Substitutions in a minibinder against an EF-hand domain-containing protein

The target was an EF-hand domain-containing protein from Gnathostomata.

Target sequence: MADDKEAAEALIAELQKNIKDAFAVFDHESNNSVDVREIGTIIRSLGCCPSEGELHELLAEVEEEEPTGYIQLDKFLPMMTRVLLERK

Starting binder: PSPEEIEARRPRELAENIRLLVFVIKAVLSGEEEKLQEAKRRLEDAIRNMPFMRETASKALEILEEFMARRN

Modelled complex:
């Protein structure tokens, strides 16, 4: 049903606005990136408690093929949205 | 409150918004009437009692109520 998808998408947009706000606290250069060392703190600030192994896997998902030491919002946002909606 | 106190509270406030939104999203995706009614109750409570959630909860409630109205 198209209306059901529309409602879920609008709510997910609100969720992503909040994820962006959490990310922005650590985006000191205001360029939509954060130091890779901050990712665990950001994820925990969103109410998640990943294991060390889980965090390592999430980092691998969002790091560039050539790591720069920074994580981009456009990789973090879809990963974090999925994680928040899949957990119990 | 000082700027330092505001910054210290911001992550906890964001986590509360997210927890509420995730519940509402899951309720909508499930279509279960009990979960939809609970989501509505939580959003109304947040609007009344939680100033830091009011903007987010109001937007989510508008979306939820329109969804619930169309189901009937």
């Amino acid at each position: 049903m198209a209306d059901d998808k529309e409602a879920a998408e609008a709510l997910i947009a609100e969720l992503q606005k909040n994820i962006k706000d959490a990310f922005a606290v650590f985006d000191h250069e205001s360029n939509n990136s954060v130091d890779v060392r901050e990712i665990g703190t950001i994820i925990r600030s969103l109410g998640c408690c990943p294991s060390e192994g889980e965090l390592h896997e999430l980092l691998a998902e969002v790091e560039e093929e050539e790591p720069t030491g920074y994580i981009q919002l456009d990789k973090f946002l879809p990963m974090m949205t999925r994680v928040l909606l899949e957990r119990k | 409150p000082s700027p330092e106190e505001i910054e210290a509270r911001r992550p906890r406030e964001l986590a509360e918004n997210i927890r509420l939104l995730v519940f509402v999203i899951k309720a909508v995706l499930s279509g279960e009437e009990e979960k939809l009614q609970e989501a509505k109750r939580r959003l109304e409570d947040a609007i009344r009692n939680m100033p830091f959630m009011r903007e987010t909860a109001s937007k989510a409630l508008e979306i939820l109520e329109e969804f619930m109205a169309r189901r009937n």

All structures and outcomes here were predicted by computer, and none was measured in an assay.

The first candidate carried A60G in binder helix 3, where alanine grazed target L11. The substitution was predicted to be neutral. Glycine kept that marginal contact, suggesting that the methyl group added little. The starting design remained the incumbent, the best so far and the basis for the next candidate.

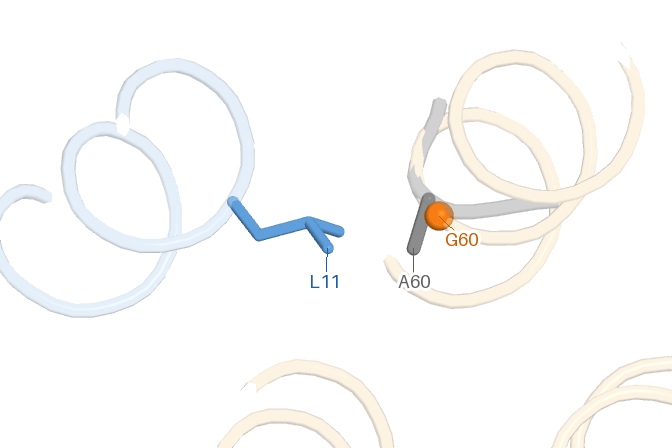
Binder A60G beside target L11, with the old side chain gray, the new one orange and target residues blue. In every panel, a dashed line is a polar contact in that particular model; the text follows the consensus of the predictions, so the two can differ.

Next, V22I altered a helix 1 valine lying against target L15, L84 and L85, and K59R a helix 3 lysine against target E14. Predicted binding hardly moved. Arginine formed a salt bridge with E14 while isoleucine kept only L84, so a gain may have offset a loss.

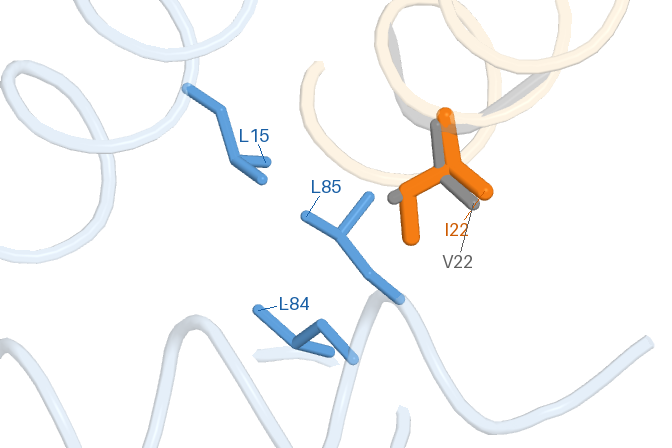
Binder V22I with target L15, L84 and L85.

V28H replaced a helix 1 contact with target A8 and L11, while R70L removed a helix 3 salt bridge to target D3. Together they were predicted to be neutral. Histidine kept valine's partners and hydrogen-bonded to the target's D4 backbone, and leucine met target A2, perhaps compensating for the bridge.

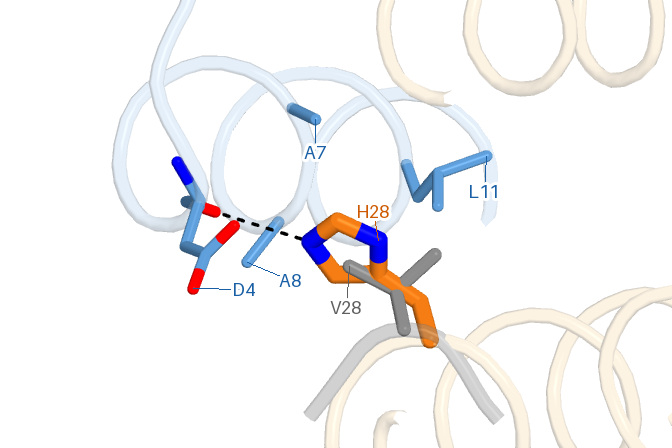
Binder V28H with target D4, A7, A8 and L11.

L29F enlarged a helix 1 residue touching target A8, and E55D shortened a helix 3 residue salt-bridged to target K17. The candidate was expected to bind much like the incumbent. Phenylalanine still met A8, while aspartate lost the bridge, which therefore seemed dispensable.

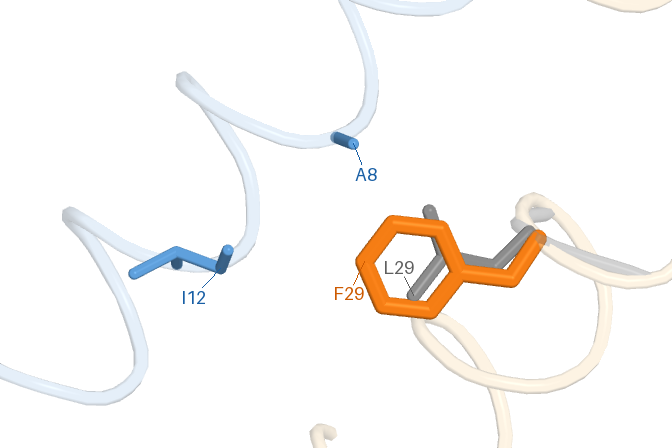
Binder L29F with target A8 and I12.

L21I, in helix 1, came with K59E. Both original residues touched target E14, and the leucine also met target L15. The prediction was neutral. Both replacements kept those contacts, with isoleucine plausibly supplying similar nonpolar bulk.

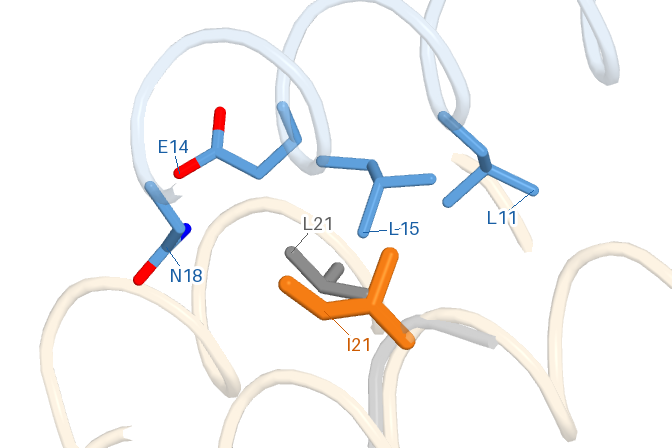
Binder L21I with target L11, E14, L15 and N18.

V22A trimmed the valine facing target L15, L84 and L85. Expected binding stayed about level. Alanine only brushed those leucines, suggesting that close packing here was not essential.

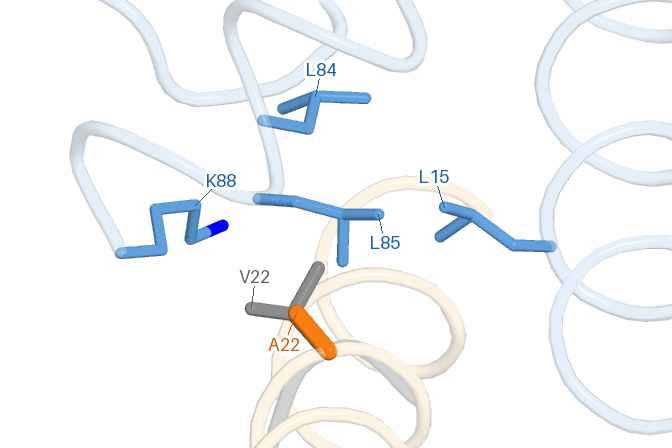
Binder V22A with target L15, L84, L85 and K88.

K26G removed a helix 1 lysine that touched target L85 and hydrogen-bonded to the target's R87 backbone, while K59S shortened the lysine beside target E14. This pair was predicted to be neutral. Serine still reached E14, but glycine made no lasting contact, implying that binder K26 contributed little.

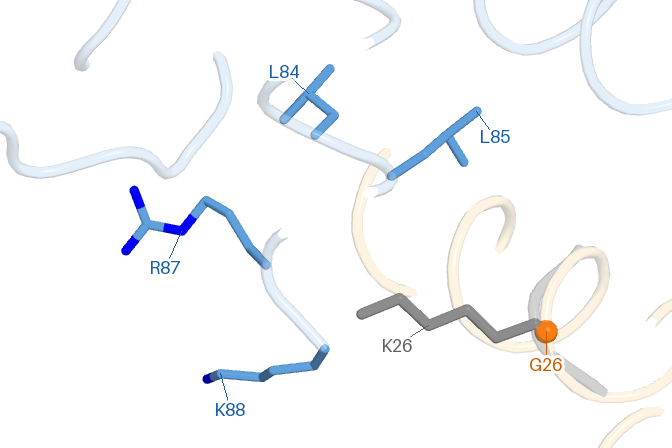
Binder K26G with target L84, L85, R87 and K88.

A15D put a charge in helix 1, where alanine skimmed target S45, L46 and G47. Predicted binding was essentially unchanged. Aspartate settled against the target loop at G47, but binder R19 approached the like-charged target R87, possibly cancelling any benefit.

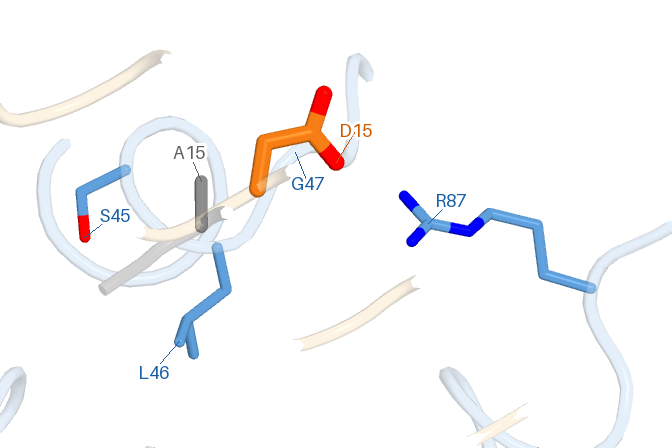
Binder A15D with target S45, L46, G47 and R87.

K26I on its own replaced the lysine contacting target L85 and R87. It was predicted to be neutral. Isoleucine found no consistent partner, further evidence that the lysine's contacts were expendable.

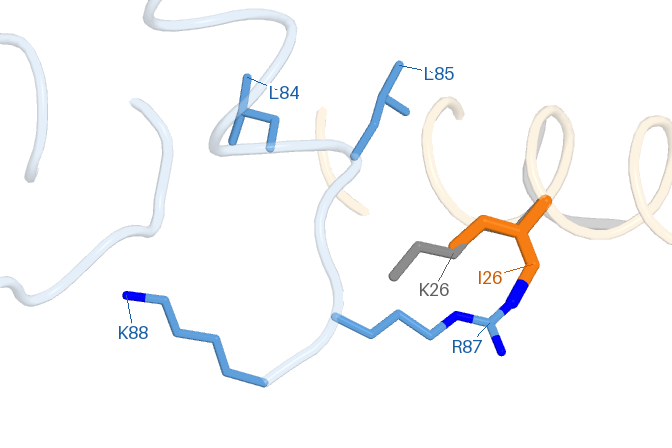
Binder K26I with target L84, L85, R87 and K88.

L21P exchanged the leucine lying against target E14 and L15. The candidate was expected to be a far weaker binder. Proline lost both contacts and merely grazed target N18, which also lost its packing with binder L14. Proline cannot donate a backbone hydrogen bond, so it probably disturbed helix 1 besides removing nonpolar surface.

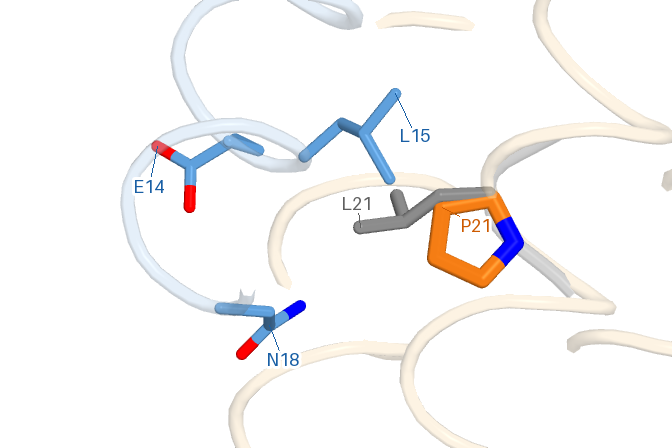
Binder L21P with target E14, L15 and N18.

L21R changed the same leucine, and K26D reversed the charge beside target L85 and R87. The combination was predicted to be strongly deleterious. Arginine formed a salt bridge with target E14 but left L15, and aspartate only brushed target K88. Since binder position 26 had tolerated other substitutions, lost hydrophobic packing at 21 was the likelier cause, although neither change was tested alone.

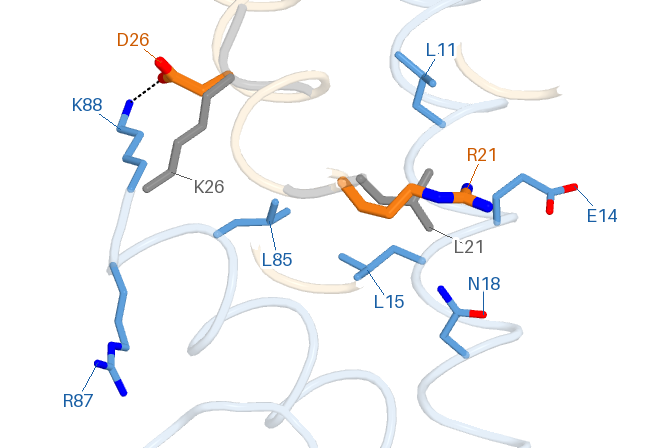
Binder L21R and K26D with target L11, E14, L15, N18, L85, R87 and K88.

I18F enlarged a helix 1 residue nestled among target L15, N18, L46 and L84, while K59G removed the side chain touching target E14. A weaker binder was predicted. Phenylalanine reached target I19 but lost L84, glycine lost E14, and binder L14 parted from target N18 and A22. The ring may have been too bulky, though glycine could also have loosened helix 3.

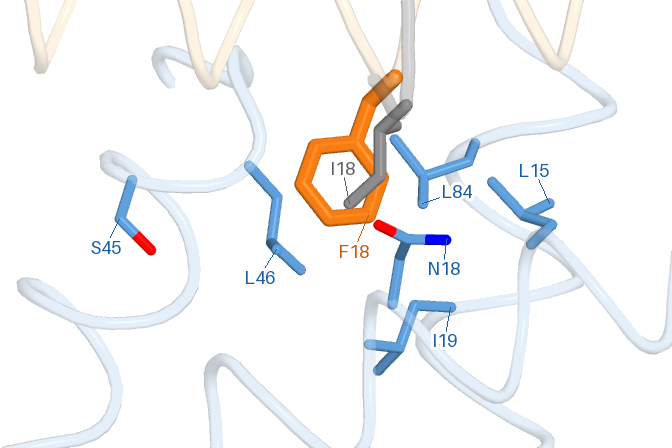
Binder I18F with target L15, N18, I19, S45, L46 and L84.

L21K and V22G changed adjacent residues that both touched target L15. This candidate was expected to bind far more weakly. Lysine retained target E14 and L15 and hydrogen-bonded to N18, while glycine only skimmed target L85. Charge beside a nonpolar patch, lost packing and a more flexible helix could each have contributed.

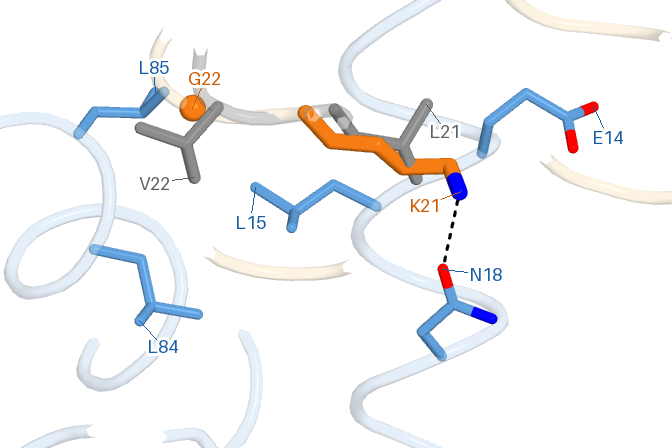
Binder L21K and V22G with target E14, L15, N18, L84 and L85.

L14W replaced a helix 1 leucine touching target N18, D21 and A22, with K59E again beside target E14. The predicted effect was neutral. Tryptophan traded N18 for target S45, and binder A15 gained a backbone hydrogen bond to that serine. This edge apparently had room for a ring, and the like charges of binder E59 and target E14 seemed tolerable.

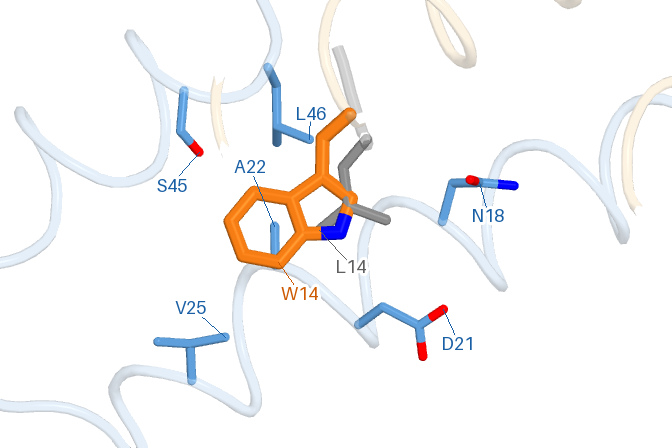
Binder L14W with target N18, D21, A22, V25, S45 and L46.

In helix 3, A60V enlarged the alanine grazing target L11, and F67Y added a hydroxyl to the ring against target D4 and A7. No clear change in binding was predicted. Valine met L11 more fully, and tyrosine added target D3 and a hydrogen bond to D4, which may only have replaced one to water. The starting design was still the incumbent.

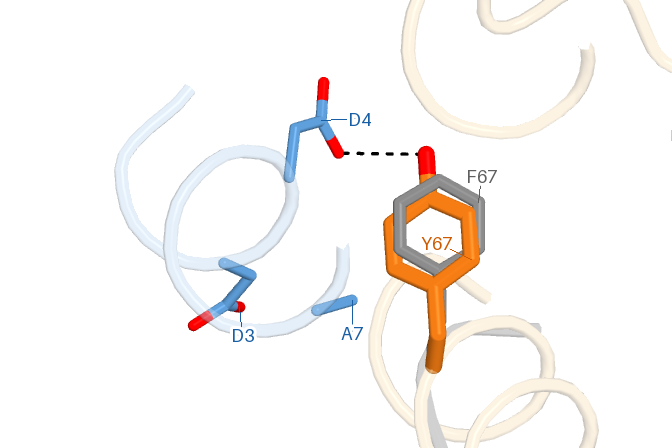
Binder F67Y with target D3, D4 and A7.

I18V shortened the isoleucine among target L15, N18, L46 and L84, while M53Q changed a binder loop residue with no regular target partner. The pair was predicted to be beneficial and became the incumbent. Valine kept only L15 and L84, glutamine stayed off the target, and binder P11 met target S45. These contacts did not readily explain the gain, which might have come from an easier fit for valine, a more polar loop, or both.

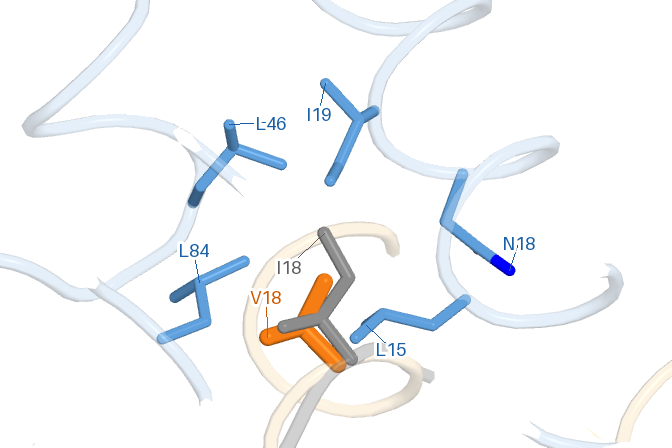
Binder I18V with target L15, N18, I19, L46 and L84.

On that background, N17M replaced a helix 1 asparagine that hydrogen-bonded to target N18. The candidate was expected to be a stronger binder and took over as incumbent. Methionine only brushed N18, while binder V28 gained target D4, binder F67 gained target D3, and some contacts earlier in helix 1 lapsed. The local contacts offered no clear explanation, but methionine favors helices more than asparagine does and may have steadied this one.

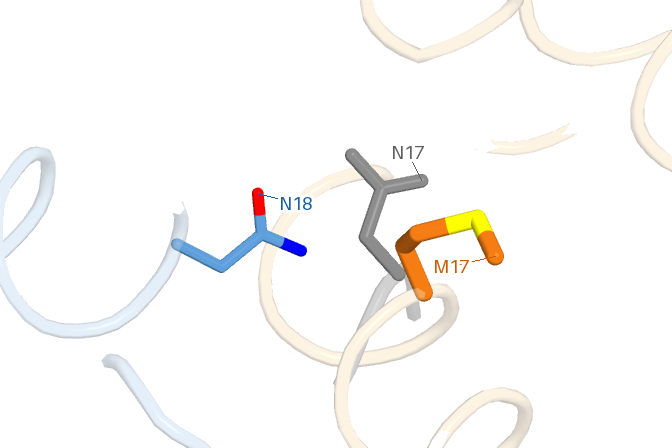
Binder N17M with target N18.

The best design overall carried N17M, I18V and M53Q, and was expected to be a far stronger binder than the starting design.

Final binder: PSPEEIEARRPRELAEMVRLLVFVIKAVLSGEEEKLQEAKRRLEDAIRNMPFQRETASKALEILEEFMARRN

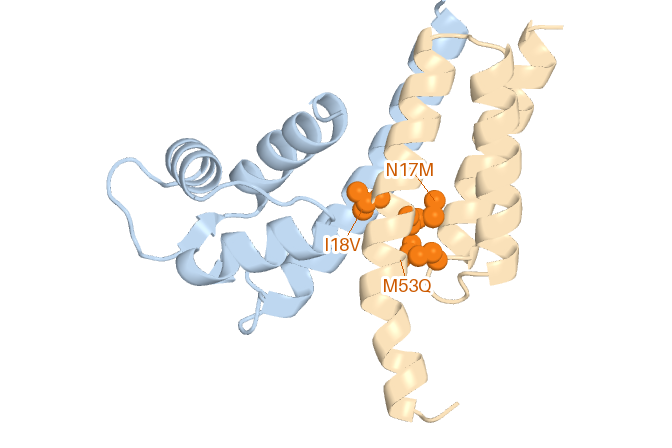
The final complex, with the target pale blue, the binder pale orange and the side chains from N17M, I18V and M53Q as orange spheres.

For this target, the predictions favored a nonpolar face on binder helix 1, with V18, L21, V22, V24 and I25 covering target L11, I12, L15, L84 and L85. Binder I63 and F67 extended that face from helix 3, although I63, like V24 and I25, was never varied. Binder position 21 appeared to need an aliphatic residue such as leucine or isoleucine. Methionine was preferred over asparagine at 17, and valine at 18 was favored together with glutamine at 53.

Binder positions 26, 55 and 70 could give up their polar contacts in otherwise neutral candidates, and new salt bridges to target E14 brought no predicted gain. The predictions argued against proline at binder position 21 and, less certainly because these substitutions came in pairs, against positive charge at 21, glycine at 22 and an aromatic ring at 18.